Designing a nanobody against biotin carboxyl carrier protein

The target is a bacterial biotin carboxyl carrier protein, the part of acetyl-CoA carboxylase that carries biotin. The site in question spans several strands and their neighbouring loops.

Target sequence: MGTFYAASAPDAAPFVQVGDHVKKGQTVCLMEAMKMMNEVQAPCDCVIEEILQEDGALVSFGEPLLRYREG

Starting nanobody: EVQLVESGGGVVQPGGSLRLSCAASGSSVSSNEMAWYRQAPGKQRELVALIRSSGSINSADSVKGRFTISRVNAKDTVYLQMNSLRPEDTALYYCYMIDFSDGSISHYWGQGTLVTVSS

Modelled complex:
């Protein structure tokens, strides 16, 4: 289990929104597991198609966080 | 389905070395973020080292200079080379993946491999 965060802080703007163009290495969300925060970075230049978890949501292993399209 | 299988754990004397392996199936290690975490008895799980999809590496201060994360894409395997082992490195070591396959981002944990450092 881990916790999904869409923004760097509760009152901050989300890292990304649906339709955003992101560059390889750009942070798209945070995952907290066992009190360790990990920045999830885009693996390529891509467009965000869906954000499948809400800020603060508990996420099981294998559950998708975001969907994206290369481009 | 993605699975992570750790191996290489064992009992080693202080000052010794050990290399852990994490074999991935159902996805590759080449385009994904891979990491090692550990959990010692009575402590919370902590990050040991990670290698991002970009190839950037980050390690915990407690293991810098002693542990090295690497990956071999042809084998779909990530390694943790542990040198100058100390009794406080005794822990269950877990492989972790952030999977970027198929236009989705998801995450997976392995079951862990035990490392015991004792004289």
């Amino acid at each position: 289990m881990g916790t999904f965060y869409a923004a760097s802080a509760p009152d901050a703007a989300p890292f990304v929104q649906v339709g955003d163009h992101v560059k390889k290495g750009q942070t798209v969300c945070l995952m907290e597991a066992m009190k360790m925060m990990n920045e999830v970075q885009a693996p390529c230049d891509c467009v965000i198609e869906e954000i499948l978890q809400e800020d603060g949501a508990l996420v099981s292993f294998g559950e998708p966080l975001l969907r994206y399209r290369e481009g | 389905e993605v699975q992570l299988v750790e191996s290489g754990g064992g009992v080693v004397q202080p000052g010794g070395s050990l290399r852990l392996s994490c074999a991935a199936s159902g996805s590759s290690v080449s385009s994904n973020e891979m990491a090692w975490y550990r959990q010692a008895p009575g402590k919370q799980r902590e990050l040991v080292a990670l290698i991002r999809s970009s190839g950037s590496i980050n390690s915990a201060d407690s293991v810098k200079g002693r542990f090295t994360i690497s990956r071999v894409n042809a084998k779909d395997t990530v390694y943790l080379q542990m040198n100058s082992l100390r009794p406080e490195d005794t822990a269950l070591y877990y492989c972790y993946m952030i999977d970027f396959s198929d236009g989705s981002i998801s995450h997976y944990w392995g079951q862990g491999t035990l490392v015991t450092v004792s004289s």

Every structure and binding outcome here is a prediction from modelled complexes, not a measurement. Numbering runs sequentially along each chain rather than following an antibody scheme, and substitutions always belong to the binder. The starting nanobody, which the modelling cannot place reliably on the target, serves as the first best design so far.

1. Problem: What do Tyr96Trp and Asp102Glu, both in CDR3, do for the starting design? Solution: The variant ranks about the same and is set aside. With a larger ring and a longer acid, the nanobody still has no dependable position, so there are no contacts to compare.

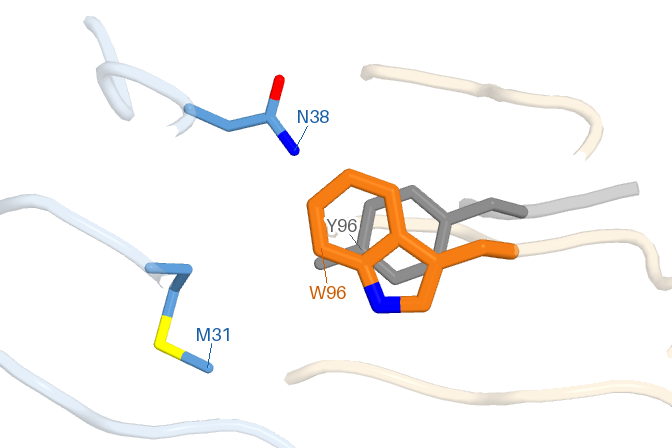
Tyr96Trp near target Met31 and Asn38, with the old side chain gray, the new one orange and target residues blue. Each close-up shows one of several predicted models, with close polar atoms joined by dashes; the text follows the consensus of the predictions, so the two can differ.

2. Problem: How does Glu33His in CDR1 fare with Ser53Asp in CDR2 and Phe100Asn and Gly103Asp in CDR3? Solution: It is inferior by the score, and the starting design stays. Placement remains uncertain, so contacts cannot explain the drop.

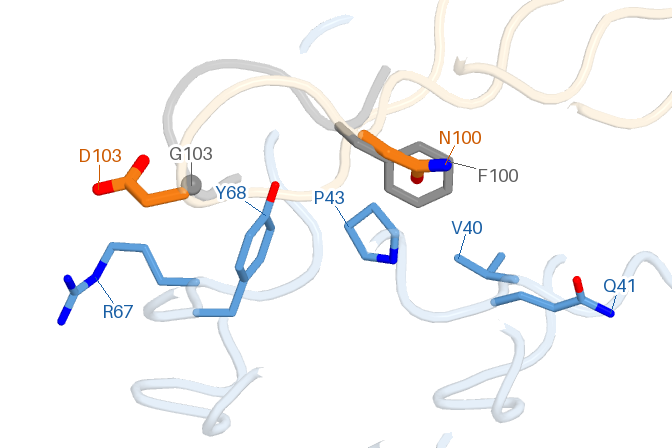
Phe100Asn and Gly103Asp with target Val40, Gln41, Pro43, Arg67 and Tyr68.

3. Problem: What happens when Ser104Ala and Tyr108Phe each remove a hydroxyl from CDR3? Solution: The ranking is essentially unchanged. No reliable binding arrangement emerges, and neither substitution is kept.

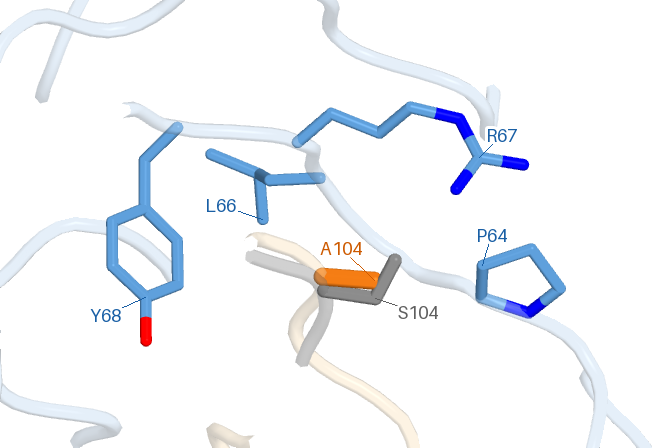
Ser104Ala beside target Pro64, Leu66, Arg67 and Tyr68.

4. Problem: What comes of combining Gly103Asp, Ser104Leu, His107Leu and Tyr108Leu in CDR3? Solution: Predicted affinity rises sharply, making this the best design so far. The nanobody now takes a defined position. Binder Asp103 forms a backbone hydrogen bond with target Tyr68, while Leu104 rests against target Pro64 and Arg67. Binder Leu107 nestles against target Met31 and Leu65 and bonds to Gly62 backbone to backbone, and binder Leu108 also touches that glycine. The leucines plausibly supply the nonpolar surface that holds the loop in place, though no single substitution can take the credit.

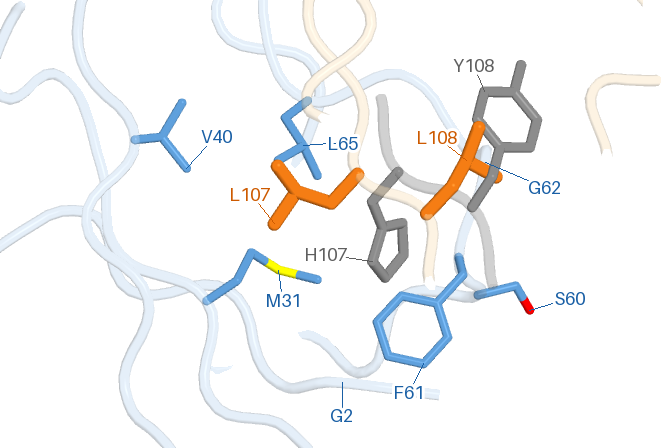
His107Leu and Tyr108Leu among target Met31, Val40, Phe61, Gly62 and Leu65.

5. Problem: What is the effect of Tyr96Arg alone, at the base of CDR3? Solution: The variant ranks better and becomes the best design so far. The tyrosine lay against target Asn38, whereas arginine hydrogen-bonds to it, and a flexible donor probably suits that polar amide. Neighbours adjust too: binder Leu107 trades target Leu65 for Asn38 and Phe61, and binder Trp109 reaches target Met36.

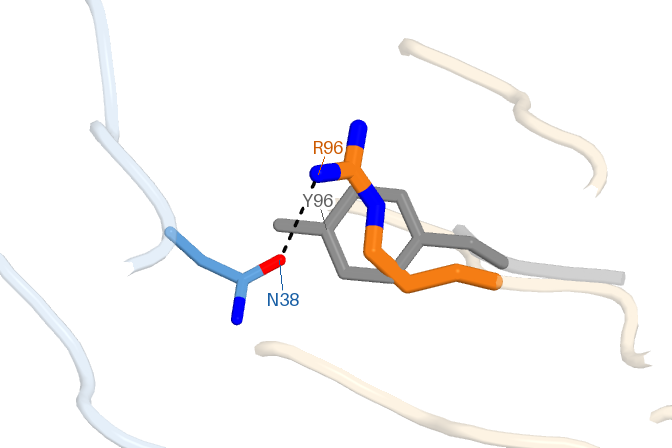
Tyr96Arg next to target Asn38.

6. Problem: How does Met34Val in CDR1 work alongside Phe100Tyr in CDR3? Solution: The pair is far superior by the score, and both are carried forward. Like the phenylalanine, binder Tyr100 leans on target Pro43 and bonds through its backbone to Tyr68, but its hydroxyl allows an added hydrogen bond to the backbone of target Gln41.

Binder position 34 makes no consistent target contact before or after. Elsewhere, binder Tyr94 and Trp109 meet the target's own Met34, Trp109 hydrogen-bonds to target Asn38, and Leu107 leaves target Phe61. The hydroxyl is a tempting explanation, but the valine may contribute indirectly.

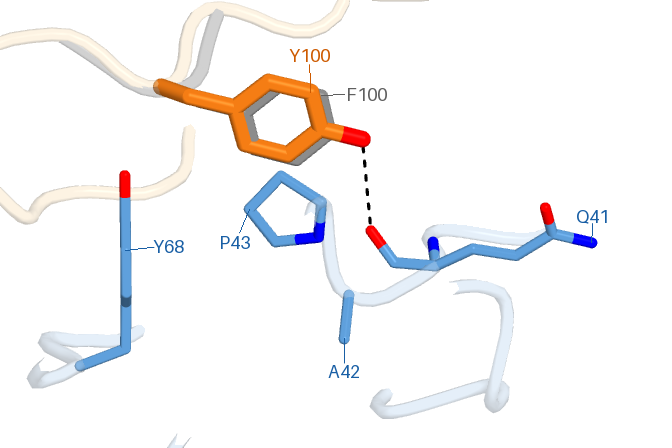
Phe100Tyr with target Gln41, Ala42, Pro43 and Tyr68.

7. Problem: Where do Tyr100Val, Leu104Ile, Ser106Pro and Leu107Ile take CDR3? Solution: Predicted affinity falls steeply, and the variant is discarded. The nanobody can no longer be placed with confidence. Valine lacks the ring that met target Pro43, while proline and the beta-branched residues may constrain a backbone that was bonding to target Gly62 and Tyr68.

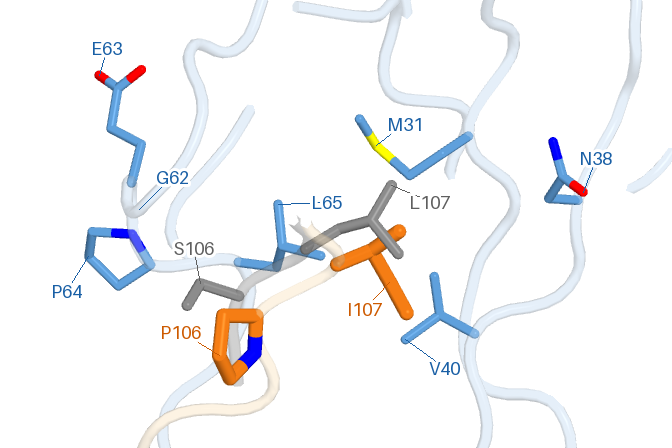
Leu107Ile and Ser106Pro near target Met31, Asn38, Gly62, Pro64 and Leu65.

8. Problem: What about Tyr100Trp, Asp102Trp, Ser106His and Leu107Asn, all in CDR3? Solution: This set ranks far worse and is dropped, with no trustworthy placement. Binder Asp102 had no regular contact to lose, but tryptophan lacks the hydroxyl of Tyr100, and asparagine is a polar substitute for the leucine against target Met31. Either could matter, as could the added bulk.

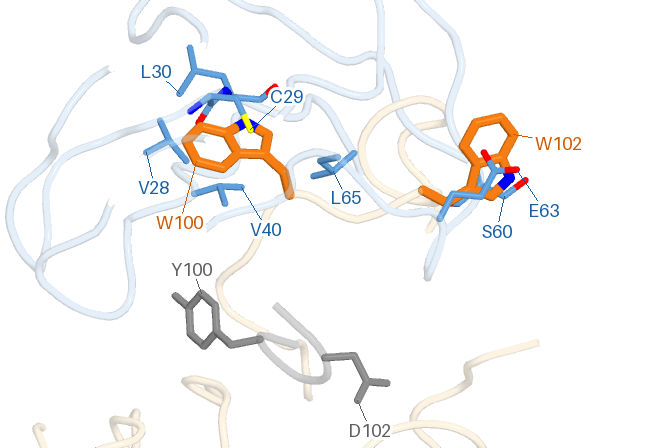
Tyr100Trp and Asp102Trp, overlaid on the earlier design's pose, with target Val28, Leu30, Val40, Glu63 and Leu65.

9. Problem: How does CDR3 respond to Arg96Tyr, Tyr100Phe, Asp103Tyr and Leu107Gly? Solution: The result is far inferior by the score, so the best design so far stands. The binding position again becomes uncertain. Binder Arg96 was by now only grazing target Asn38 and Glu39, so losing the Tyr100 hydroxyl and the whole Leu107 side chain seems the likelier cause.

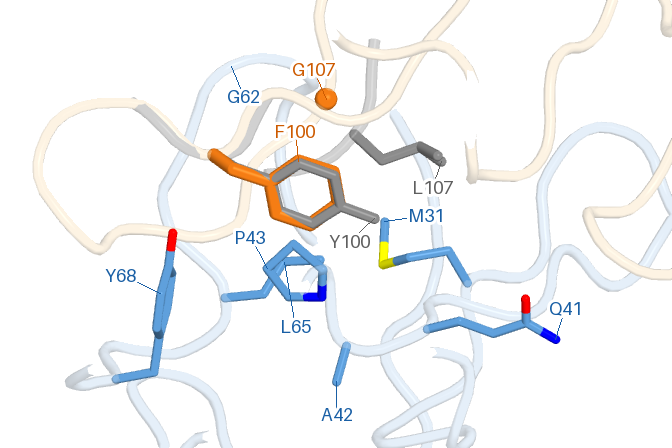
Leu107Gly and Tyr100Phe with target Met31, Gln41, Pro43, Leu65 and Tyr68.

10. Problem: What does Leu107Ala do by itself? Solution: Predicted affinity falls a long way, and leucine stays. Alanine retains the backbone bond to target Gly62 but no longer reaches Met31 or Asn38. Binder Trp109 picks up target Ala33 while losing Met36 and its hydrogen bond to Asn38. This isolated change suggests that the leucine both fills space on the target and supports the nearby tryptophan.

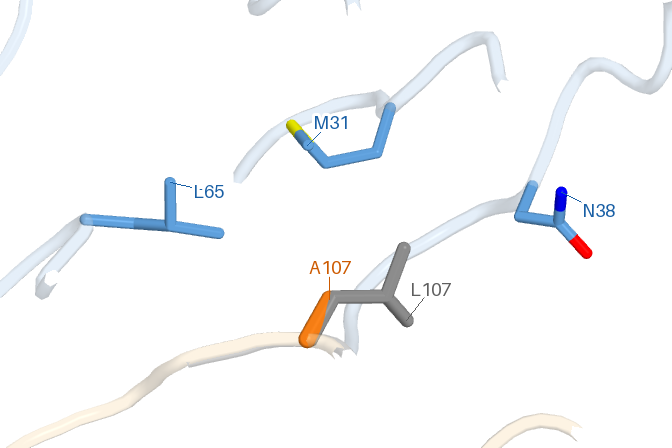
Leu107Ala facing target Met31, Asn38 and Leu65.

11. Problem: What follows from Ser54Val in CDR2 together with Leu107Ile? Solution: The variant ranks much worse and is not kept. Binder Val54 sits against target Lys24, which serine only brushed. Ile107 keeps the leucine's contacts with target Met31, Asn38 and Gly62, and binder Leu108 gains target Phe61. These contacts do not explain the loss. Isoleucine's branching may fit less well, but the valine could also be responsible.

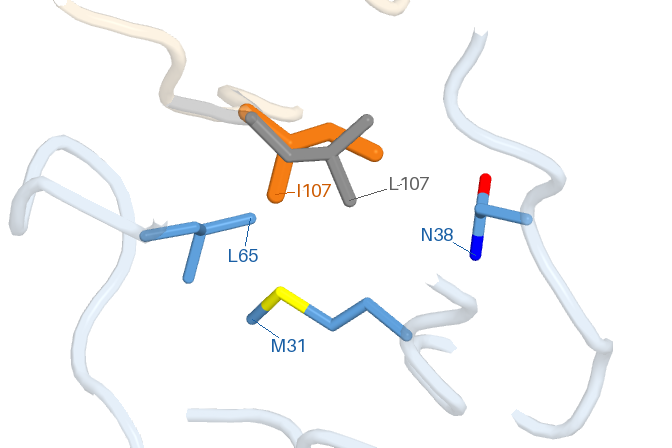
Leu107Ile facing target Met31, Asn38 and Leu65.

12. Problem: How do Arg96Tyr, Tyr100Phe, Asp103Gly and Leu107His perform together? Solution: They are markedly inferior by the score and are left behind. Binder Tyr96 only skims target Met31 and Asn38, and Gly103 keeps the backbone bond to target Tyr68. Phe100 loses the bond to target Gln41, while His107 holds target Met31 and Gly62 but exchanges Asn38 for Phe61. Binder Leu108 leaves target Gly62, and Trp109 loses target Met36 and its Asn38 bond. The cost probably reflects several of these losses.

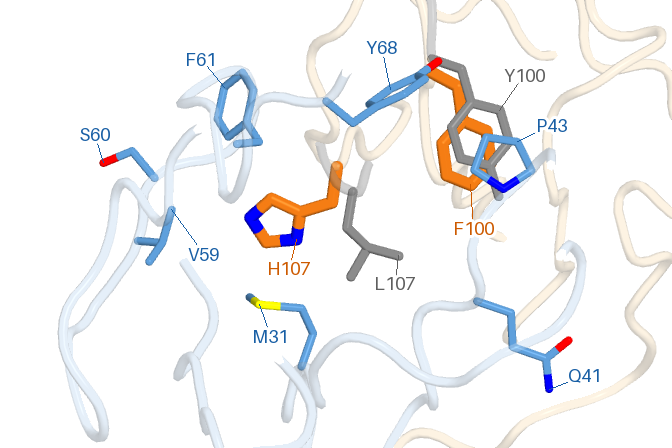
Leu107His and Tyr100Phe with target Met31, Gln41, Pro43, Phe61 and Tyr68.

13. Problem: What results from Ser54Ile in CDR2 plus Asp103Arg, Leu104Thr and Ser106Ile in CDR3? Solution: Predicted affinity falls, and the best design so far is retained. Binder Ile54 still just brushes target Lys24, Ile106 stays against target Gly62, and Leu108 shifts from that glycine to Phe61. Binder Arg103 adds packing on target Tyr68, and Thr104 adds a hydrogen bond to target Arg67 while keeping the old contacts. Those gains leave the decline unexplained, although threonine offers less nonpolar surface than leucine.

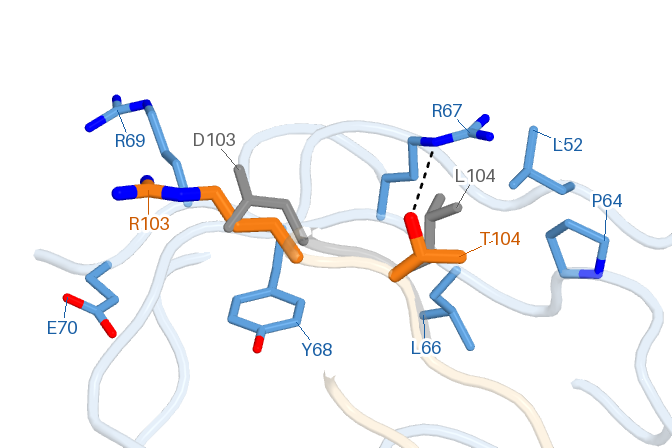
Leu104Thr and Asp103Arg near target Pro64, Arg67, Tyr68 and Arg69.

14. Problem: What is the outcome of Tyr100Trp, Leu104Ala, Leu107Gly and Leu108Met in CDR3? Solution: The combination ranks far worse and is set aside. The modelling finds no settled position for it. Shrinking binder residues 104 and 107 removes side chains that covered target Pro64, Arg67, Met31 and Asn38, a plausible cause, though the other substitutions may add to it.

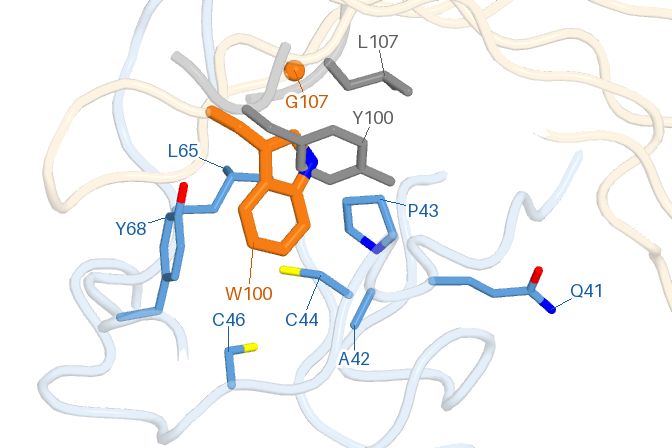
Tyr100Trp and Leu107Gly with target Gln41, Pro43, Leu65 and Tyr68.

15. Problem: How does Ser54Gly fare with Asp103Gly, Leu104Thr and Leu107Val? Solution: Predicted affinity falls heavily, so none is adopted. Binder Gly54 loses the faint touch on target Lys24, while Gly103 and Thr104 preserve their predecessors' contacts. Val107 keeps target Met31 and Gly62 but misses Asn38, and binder Trp109 loses its bond to that asparagine. The resemblance to Leu107Ala suggests that valine is too short.

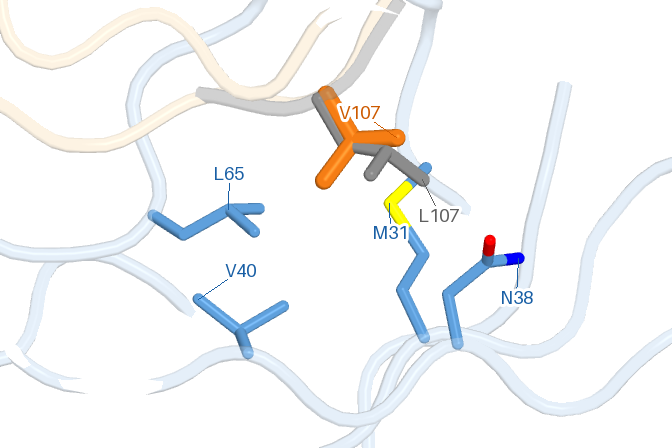
Leu107Val near target Met31, Asn38, Val40 and Leu65.

16. Problem: What changes when Asp103Glu lengthens this CDR3 acid by one carbon? Solution: The variant is roughly level by the score, and aspartate stays. Glutamate keeps the backbone bond to target Tyr68 and also lies against that residue, while binder Leu107 regains target Phe61. The extra contacts bring no clear benefit, suggesting that position 103 works mainly through its backbone.

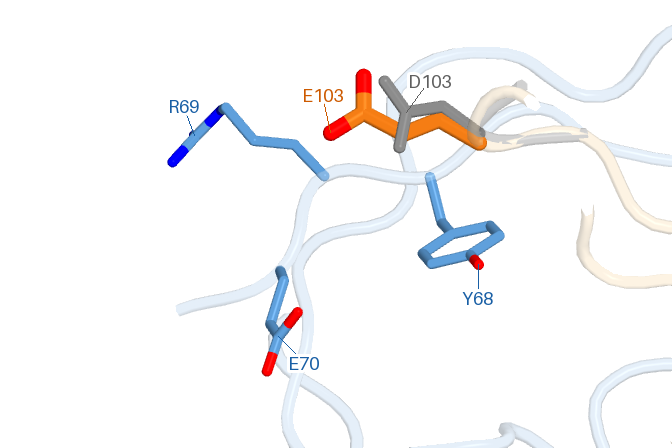
Asp103Glu beside target Tyr68, Arg69 and Glu70.

The best design overall is variant 6, which carries Met34Val, Tyr96Arg, Phe100Tyr, Gly103Asp, Ser104Leu, His107Leu and Tyr108Leu. It ranks far better than the start, and its interface is predicted with confidence.

Final nanobody: EVQLVESGGGVVQPGGSLRLSCAASGSSVSSNEVAWYRQAPGKQRELVALIRSSGSINSADSVKGRFTISRVNAKDTVYLQMNSLRPEDTALYYCRMIDYSDDLISLLWGQGTLVTVSS

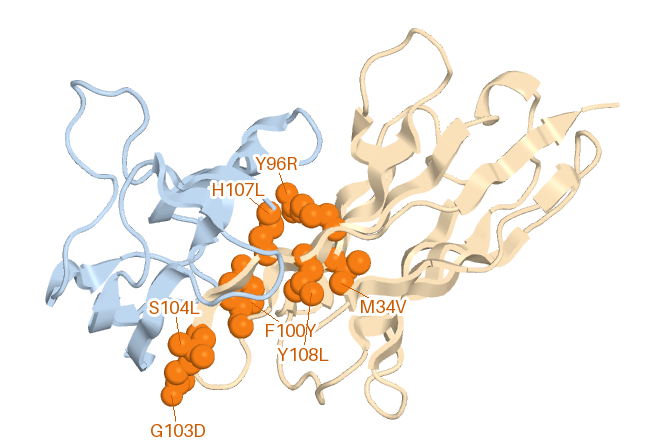
The final complex, with the target pale blue, the binder pale orange and side chains that differ from the start as orange spheres.

So what does this target want? The predictions favor a CDR3 that lies along its backbone, with binder Asp103 bonding to target Tyr68, Ile105 to Leu65 and Leu66, and Leu107 to Gly62. The clearest side-chain preference is leucine at binder position 107, against target Met31 and Asn38. Arginine is favored over tyrosine at 96. With less certainty, since they arrived in groups, the predictions also favor tyrosine at 100, for target Gln41 and Pro43, and leucines at 104 and 108. Position 103 accepts either acid.

Unchanged residues complete the modelled interface. Binder Tyr37, Arg45, Tyr94 and Trp109 in the framework cover target Met34 and Met36 between them, and Trp109 also bonds to target Asn38. Binder Ile98 meets target Val40, and Arg52 bonds to target Gln41.

Above all, the predictions argue against shortening Leu107. Every variant replacing it ranks far worse, even with isoleucine, though only alanine is tested alone. They also counsel caution about giving up the Tyr100 hydroxyl, disturbing Trp109, or assuming that an extra contact means higher predicted affinity.